Student: What is the target, and where is its binding site?

Tutor: It is a YD repeat-containing protein from Actinomycetes, possibly just one domain of it. The site spans a helical surface and a neighboring strand and loop.

Student: The target sequence is: MEYRWRYQDEQGREVDTSGSDTFADQVDAEDWLSAHWPELRAAGVASVTLLHNESEVYGPMSLSPAD

The starting binder, an antibody Fv, is: VH: QVQLVQSGAEVKKPGASVKVSCKASGYTFTTYYINWMRQAPGQGLEWMGWIFPYEDYAKYADKFQGRVTFTLDTSISTAYMELSRLRSDDTAVYYCARGLFIGPSGTYWGQGTLVTVSS VL: DVVMTQSPLSLPVTLGQPASISCRSSQSLVNSYGINLLHWYLQKPGQSPQLLIYKASNRFSGVPDRFSGSGSGTDFTLKISRVEAEDVGVYYCMQSGQFPSTFGQGTKLEIK

Co-folded model of the target and the binder:
Amino acid sequence: MEYRWRYQDEQGREVDTSGSDTFADQVDAEDWLSAHWPELRAAGVASVTLLHNESEVYGPMSLSPAD
Amino acid sequence: QVQLVQSGAEVKKPGASVKVSCKASGYTFTTYYINWMRQAPGQGLEWMGWIFPYEDYAKYADKFQGRVTFTLDTSISTAYMELSRLRSDDTAVYYCARGLFIGPSGTYWGQGTLVTVSS
Amino acid sequence: DVVMTQSPLSLPVTLGQPASISCRSSQSLVNSYGINLLHWYLQKPGQSPQLLIYKASNRFSGVPDRFSGSGSGTDFTLKISRVEAEDVGVYYCMQSGQFPSTFGQGTKLEIK
């Protein structure tokens, strides 16, 4: 049972970044995102989708902190 | 271990200002929101606003706009809340809490700081 | 502002029995990504609040599985399958979907 993030650029194309971690729990994946989202933006990631066993939990969710 | 340690209790007169500190440890200070809440004696929780250290940008609930200022010292992983022109109904326990990128305003909370405003 | 209404406000429970707390919001808490931005906190006597459930149904780290959350939109429920003595305190729902964030009035859970 694993969670992971799928990353997409501004055109919706999948971006492969180093450190594509998997997580046992949703809270761990979400904490990881909170710690790393600026690095993901700098690497060209515009949005993220949370996957659980390859099924979408939510997303694509923008990494723009406009809110 | 994630920890938020707040400054000690304060007693103030009406019209004064108070500045509460919140020192964070055990995580990357700059990428998480810091939220501020308060709780008057015997009452429920009230959200005051947040500051985002990565961009040094704060947003305040309308009720506190013009009286509250959130600031940072990132070199010591510390957030501050300053509330001015204090009134007796500002007597409360003030909390800082670490929020997620999107989600709850408080995953880990400071121990609280009692501010008493009395004549 | 979004008004968060909890019921009941006082909840006496016998040890080992289930408990249920309702939270209703004056506006939908679902954001544009389909996320319910409704969270549950427990404040034990003399302590800071602690997160139990976030985004309606996700248990925070270290929260026992006897706590569960459900609901969507405007109606949400926190359930405790078997109340233990350590569960005593005031439960708050909180929304982070609309500015400003707002809390419910609190539900005081006591052992009778």
């Amino acid at each position: 049972m694993e969670y992971r993030w799928r990353y997409q650029d501004e055109q919706g194309r999948e971006v492969d970044t180093s450190g594509s971690d998997t997580f046992a729990d949703q809270v761990d994946a979400e904490d990881w995102l909170s710690a790393h989202w600026p690095e993901l933006r700098a690497a060209g990631v515009a949005s993220v989708t949370l996957l659980h066993n390859e099924s979408e939990v939510y997303g694509p969710m923008s990494l723009s902190p406009a809110d | 271990q994630v920890q938020l340690v707040q400054s000690g209790a304060e007693v103030k007169k009406p019209g004064a200002s108070v500045k509460v500190s919140c020192k964070a440890s055990g995580y990357t200070f700059t990428t998480y929101y810091i939220n501020w809440m308060r709780q008057a004696p015997g009452q429920g929780l009230e959200w005051m606003g947040w500051i985002f250290p990565y961009e040094d940008y704060a947003k305040y609930a309308d009720k506190f706009q013009g009286r509250v200022t959130f600031t940072l010292d990132t070199s010591i992983s510390t957030a501050y809340m300053e509330l001015s022109r204090l009134r007796s109904d500002d007597t409360a326990v003030y909390y800082c809490a670490r929020g997620l990128f999107i989600g709850p305003s408080g995953t880990y909370w400071g121990q609280g700081t009692l501010v008493t405003v009395s004549s | 502002d979004v008004v968060m209404t909890q019921s009941p406000l006082s909840l006496p429970v016998t040890l080992g029995q289930p408990a249920s707390i309702s939270c209703r919001s004056s506006q939908s808490l679902v954001n544009s990504y389909g996320i319910n931005l409704l969270h549950w906190y427990l404040q034990k006597p003399g302590q800071s609040p602690q997160l139990l459930i976030y985004k309606a149904s996700n248990r925070f780290s270290g929260v026992p599985d006897r706590f569960s959350g459900s609901g969507s939109g405007t109606d949400f429920t926190l359930k405790i399958s078997r109340v233990e003595a350590e569960d005593v305190g005031v439960y708050y729902c909180m929304q982070s979907g609309q500015f400003p964030s707002t809390f419910g009035q609190g539900t005081k859970l006591e052992i009778k």

Tutor: Numbering runs sequentially along each chain. Binder residues carry VH or VL, and unlabelled residues are the target's. All structures and binding effects here are computed, with none tested experimentally.

Student: Tell me if VH I102->F compromises binding.

Tutor: No, it is predicted to strengthen it, and this mutant becomes the running best. In CDR-H3, isoleucine touches only target M61, whereas phenylalanine also reaches L63. The larger ring probably covers more of this hydrophobic patch.

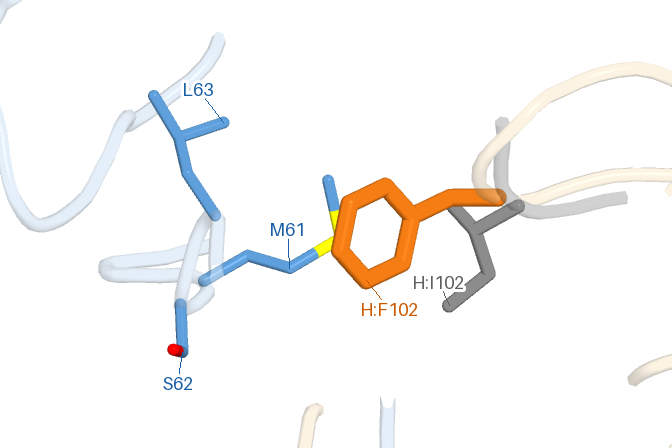
VH I102->F beside target M61 and L63, with the old side chain gray, the new one orange and target residues blue. Only one of the repeated predictions is pictured each time, with dashes for its possible hydrogen bonds; the text follows the consensus of the predictions, so the two can differ.

Student: If VH F101->L were made next door, would binding suffer?

Tutor: It is expected to hold steady, and the change is not kept. Leucine gives up target L63 but still rests against S34 and W37. The hydrogen bond to S34 comes from the binder's backbone and survives the swap.

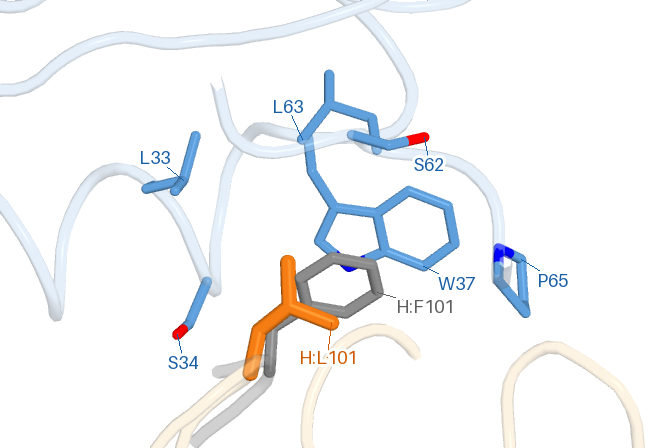
VH F101->L near target S34, W37 and L63.

Student: Identify the impact of VH F52->L on binding strength.

Tutor: Predicted strength increases, giving a new running best. This CDR-H2 position keeps target W37 and adds P65, while VH E55 now meets W37 too. A smaller side chain may let the loop settle around the tryptophan.

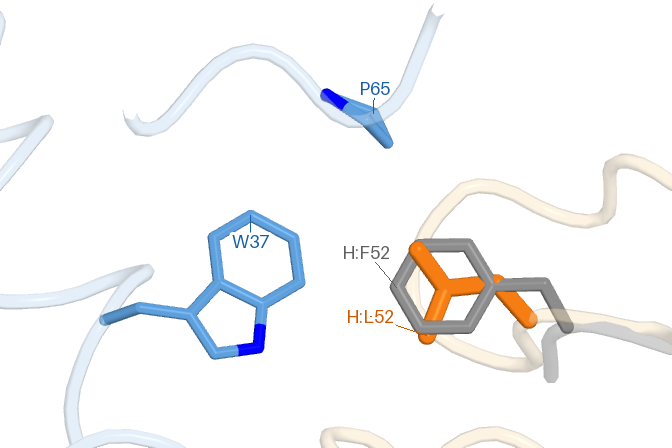
VH F52->L with target W37 and P65.

Student: After VH Y54->N, does the binder hold more or less avidly?

Tutor: Far less avidly in the model, so tyrosine stays. Its CDR-H2 ring lies against target W37 and P38. Small, polar asparagine reaches only W37 and seems a poor match for two nonpolar rings.

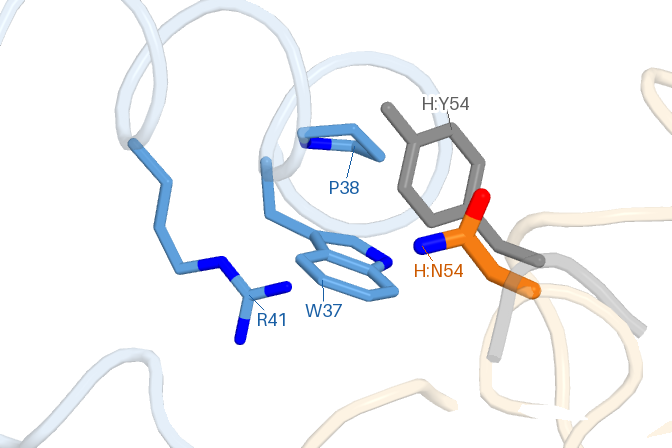
VH Y54->N beside target W37, P38 and R41.

Student: Tell me if combining VH T31->P, VH Y32->E, VL Y54->D and VL N58->M compromises binding.

Tutor: Yes, predicted binding falls sharply, and none is kept. Both tyrosines hydrogen-bond to target acids, VH Y32 to D31 and VL Y54 to E30. Their replacements put negative charges beside those same acids, and VL K55 loses its bond to Y58. Repulsion plausibly outweighs the methionine's new packing on Q26 and V27, though no change is isolated.

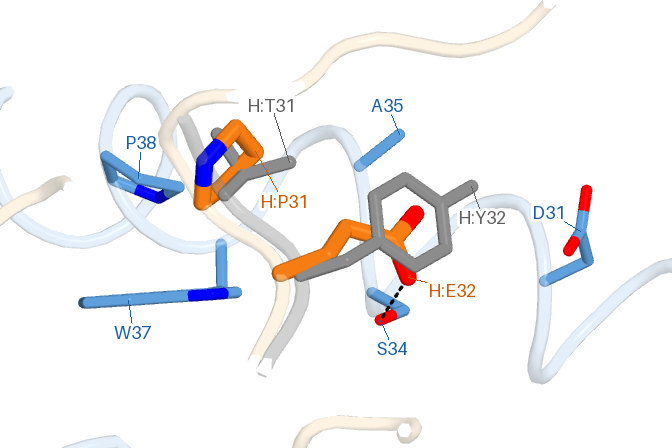
VH T31->P and VH Y32->E near target D31, S34 and W37.

Student: Would binding suffer with VH T31->D alone?

Tutor: Yes, severely, by prediction. This CDR-H1 threonine hydrogen-bonds to the backbone of target S34, nestles against A35 and P38, and bonds to W37 through its own backbone. The mutant cannot be placed reliably, perhaps because so snug a spot cannot accommodate a carboxylate.

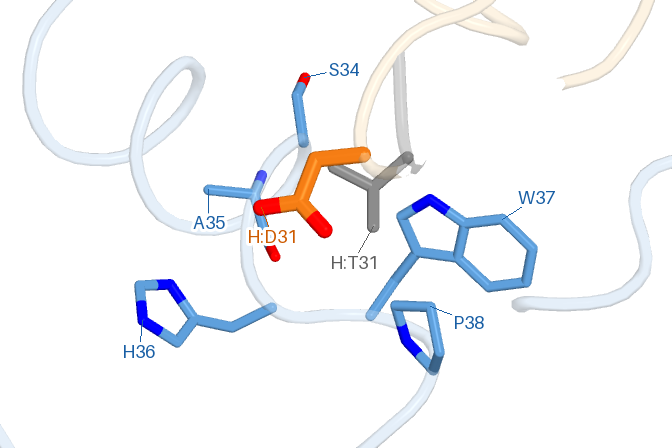
VH T31->D laid onto the running best's pose, near target S34, A35 and P38.

Student: Identify the impact of VH F101->L now that VH L52 is present.

Tutor: Computed strength is essentially unaffected, so phenylalanine stays. Leucine trades target L63 for L33, while VH F102 picks up L63 and VL Y33 moves its hydrogen bond from the backbone of S62 to that of P60. These exchanges appear to cancel.

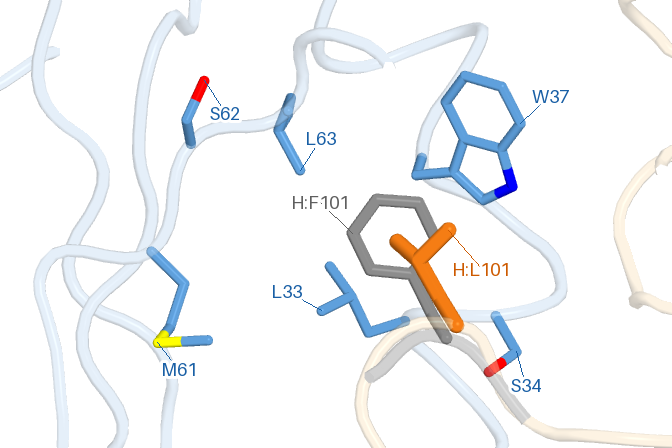
VH F101->L among target L33, S34, W37 and L63.

Student: After VH D56->G, VH F101->L, VL N31->D and VL S32->D, is binding more or less avid?

Tutor: More avid, the model suggests, and all four enter the running best. Only the leucine steadily touches the target, at S34 and W37. Elsewhere, VH Y57 gains A66, VH L100 gains E30 and VH F102 gains V48, though VL Y33 loses its bond to S62. Since the leucine alone looks neutral, the other changes may help by reshaping the loops, but the contacts don't say which matters.

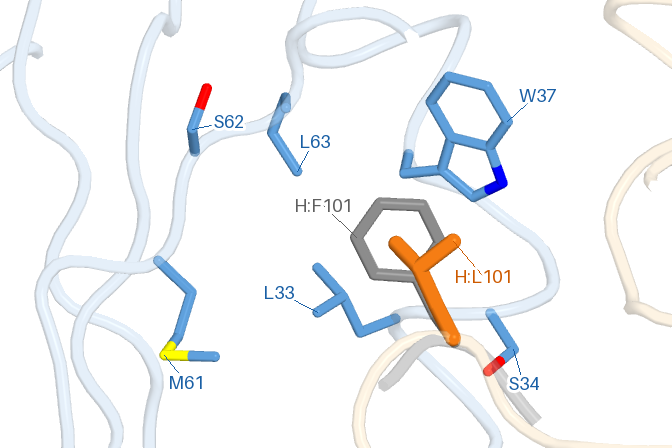
VH F101->L beside target S34, W37 and M61.

Student: Tell me if VH Y54->R, VH G56->D, VH Y57->D and VH L101->F together compromise binding.

Tutor: Yes, the predicted loss is large, so the running best stands. Arginine still contacts target W37 and P38, and phenylalanine swaps W37 for L63. VH K59 gains D67, but the recently acquired contacts with A66, E30 and V48 vanish. That lost packing may explain the drop, without singling out one change.

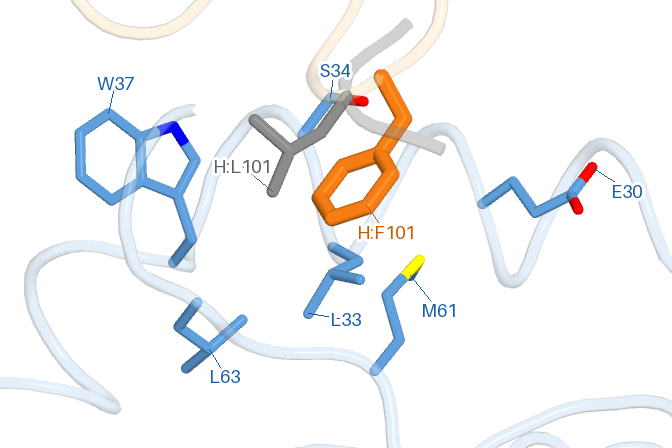
VH L101->F near target S34, W37 and L63.

Student: If VH T31->W were made, would binding suffer?

Tutor: Yes, it is expected to suffer greatly, and no dependable bound structure emerges. Threonine fits closely against target S34, A35, W37 and P38. Since aspartate also fares badly, the position likely needs threonine's compact shape and hydroxyl.

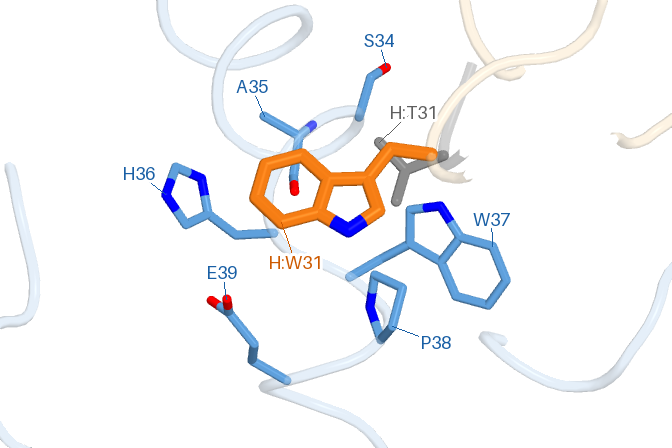
VH T31->W laid onto the running best's pose, near target S34, W37 and P38.

Student: Identify the impact of VL Y33->R.

Tutor: Modeled strength decreases, so tyrosine stays. In CDR-L1 it lies along target Y58, G59, P60 and M61 and hydrogen-bonds to the backbone of P60. Arginine keeps only G59 and M61, and VH F102 loses Y58. A flat ring seems to suit this stretch better than a flexible, charged chain.

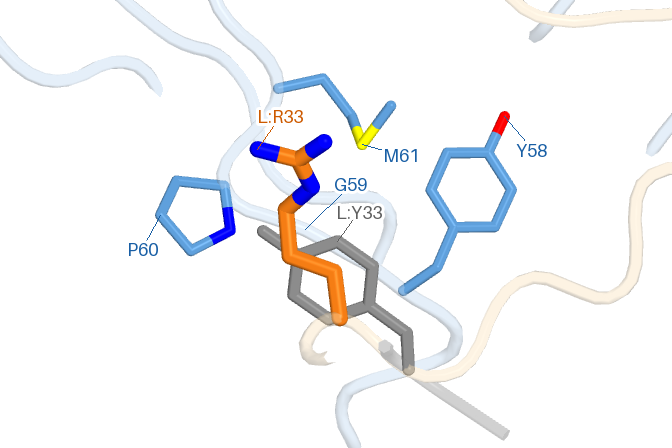
VL Y33->R along target Y58, G59, P60 and M61.

Student: After VL Y54->W, does it bind more or less avidly?

Tutor: Much less avidly, according to the prediction. This framework tyrosine hydrogen-bonds to target E30 and the backbone of V27. Tryptophan touches both and adds Q26, but makes neither bond, and the bond from VL K55 to Y58 also goes. Extra surface apparently cannot replace the hydroxyl.

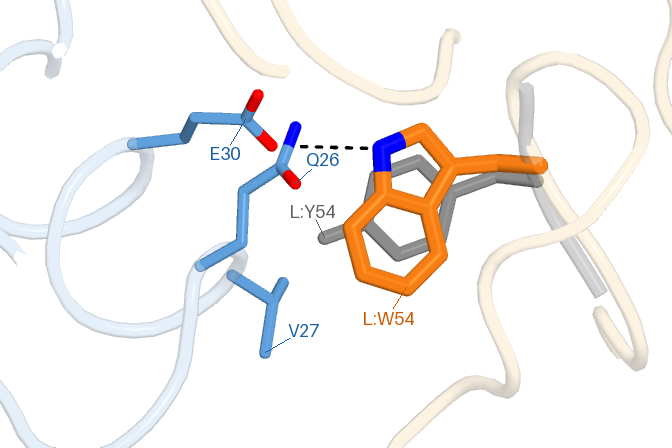
VL Y54->W beside target Q26, V27 and E30.

Student: Tell me if VH E55->R, VH R98->K, VL Y33->M and VL K55->G compromise binding.

Tutor: Yes, heavily in the model, which leaves the binder's placement uncertain. Three salt bridges are at stake: VH E55 with target R41, VH R98 with D31, and VL K55 with E30. Reversing the first charge and removing the last could both hurt, as could losing the VL Y33 ring.

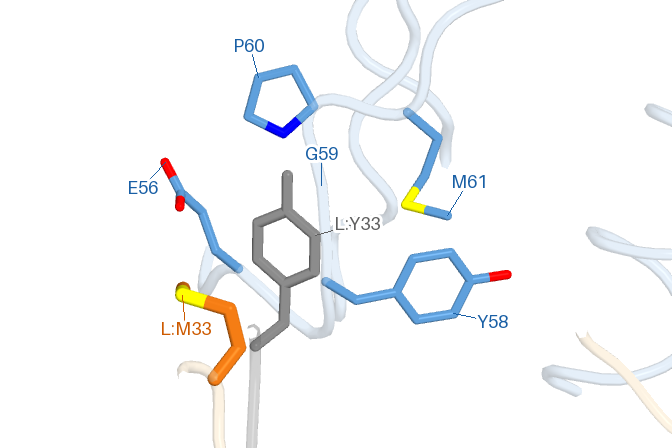
VL Y33->M laid onto the running best's pose, near target Y58, P60 and M61.

Student: Would binding suffer with VH T31->L, VH Y32->K, VL Y33->N and VL S61->A?

Tutor: Yes, a steep decline is predicted, with no trustworthy view of the new contacts. VL S61 only grazes target V27, so the likelier causes are the other three changes, which remove side chains bonded to S34, D31 and P60.

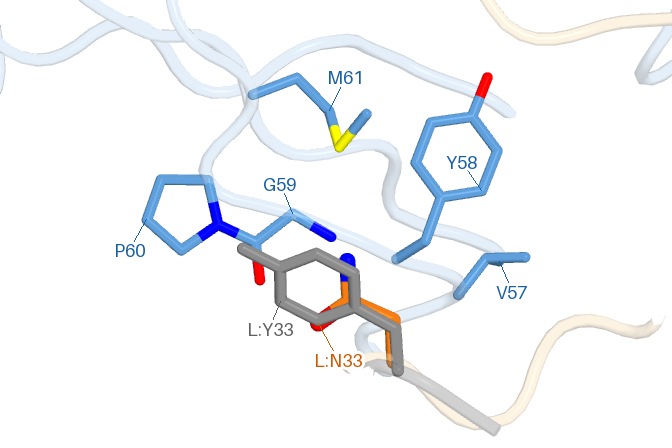
VL Y33->N laid onto the running best's pose, beside target Y58, G59 and P60.

Student: Identify the impact of VH Y32->D, VH Y54->L, VL Y33->F and VL N58->D.

Tutor: Computed strength drops greatly, and the bound arrangement is unclear. Judging from the old contacts, VH D32 would face target D31, VH L54 would offer W37 and P38 no ring, and VL F33 would lack the hydroxyl for P60. Their effects cannot be separated.

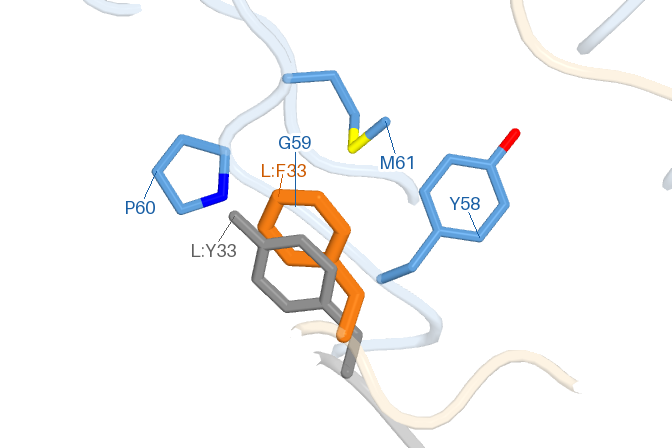
VL Y33->F laid onto the running best's pose, along target Y58 through M61.

Student: After VH T31->I, VH Y32->Q, VH L100->H and VL Y54->R, is binding more or less avid?

Tutor: Far less avid, the prediction suggests, with no convincing docked structure. The original residues all meet the target's helical face between V27 and P38, three of them through hydrogen bonds. Disturbing that network in several places probably costs too much.

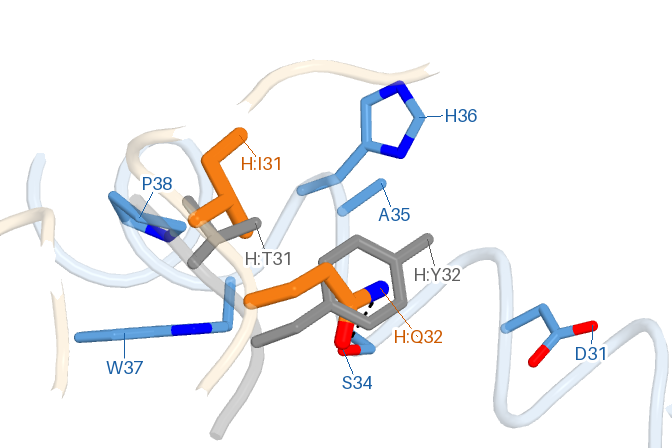
VH T31->I and VH Y32->Q near target D31, S34 and A35.

Student: Tell me if VH Y54->W, VH Y57->K, VH L100->Y and VL Y54->R compromise binding.

Tutor: Yes, modeled binding is much weaker, and the new contacts are too uncertain to read. The VH changes alter packing on target W37, P38, A66 and E30. Losing the hydrogen bonds of VL Y54 is a plausible contributor, given the result with tryptophan there.

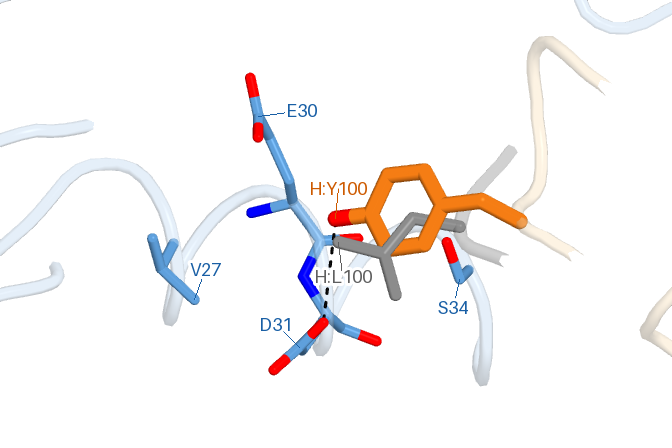
VH L100->Y near target V27, E30, D31 and S34.

Student: If VH T31->I, VH L52->F, VH L101->F and VH F102->I were made, would binding suffer?

Tutor: Yes, it is expected to suffer badly, and the model settles on no reliable arrangement. Three changes restore starting residues, giving up a VH F102 ring that by now touches target L33, V48, Y58, M61 and L63. The other keeps the branching of VH T31 but removes its hydroxyl. Both losses may contribute.

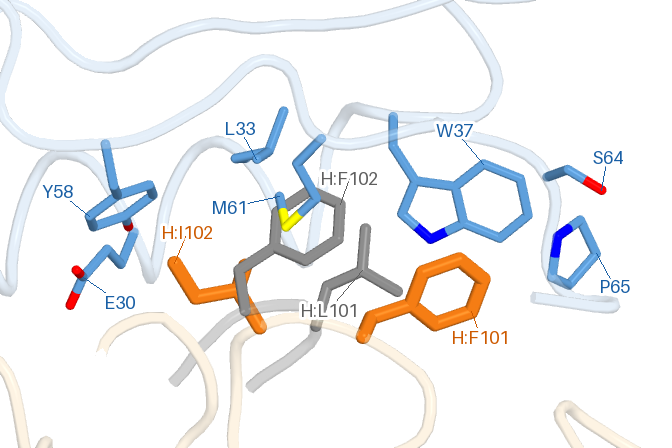
VH F102->I and VH L101->F among target L33, W37, Y58 and M61.

Student: Which design is best overall?

Tutor: The one carrying VH F52->L, VH D56->G, VH F101->L, VH I102->F, VL N31->D and VL S32->D. It is predicted to bind far better than the start, with a confidently modeled interface.

Its sequence is: VH: QVQLVQSGAEVKKPGASVKVSCKASGYTFTTYYINWMRQAPGQGLEWMGWILPYEGYAKYADKFQGRVTFTLDTSISTAYMELSRLRSDDTAVYYCARGLLFGPSGTYWGQGTLVTVSS VL: DVVMTQSPLSLPVTLGQPASISCRSSQSLVDDYGINLLHWYLQKPGQSPQLLIYKASNRFSGVPDRFSGSGSGTDFTLKISRVEAEDVGVYYCMQSGQFPSTFGQGTKLEIK

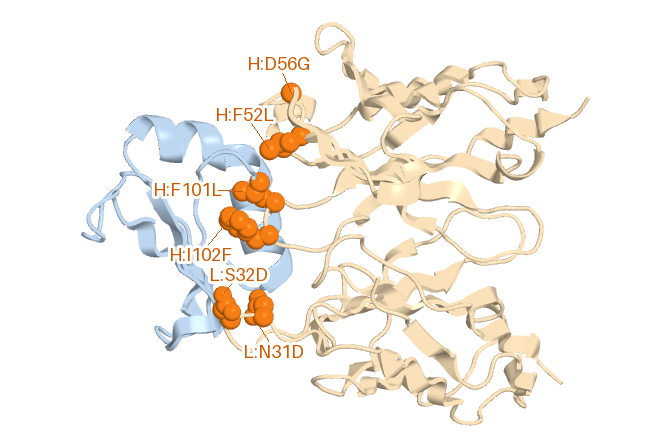
The whole final complex, with the target pale blue, the binder pale orange and side chains that differ from the start as orange spheres.

Student: So what does this target want from a binder?

Tutor: On the helical face, the predictions favor hydrogen-bonding hydroxyls: a compact threonine at VH 31 and tyrosine at VL 54. They also favor keeping VH Y32 and the salt bridges from VH E55, VH R98 and VL K55, though those are changed only in groups.

For packing, they favor phenylalanine at VH 102 against the patch around target M61 and L63, leucine at VH 52 beside W37, and tyrosine rings at VH 54 and VL 33 against P38 and P60 respectively. VH 101 accepts leucine or phenylalanine. They argue against aspartate or a bulky ring at VH 31, against replacing the central tyrosines, and, more tentatively, against acids facing target E30 and D31.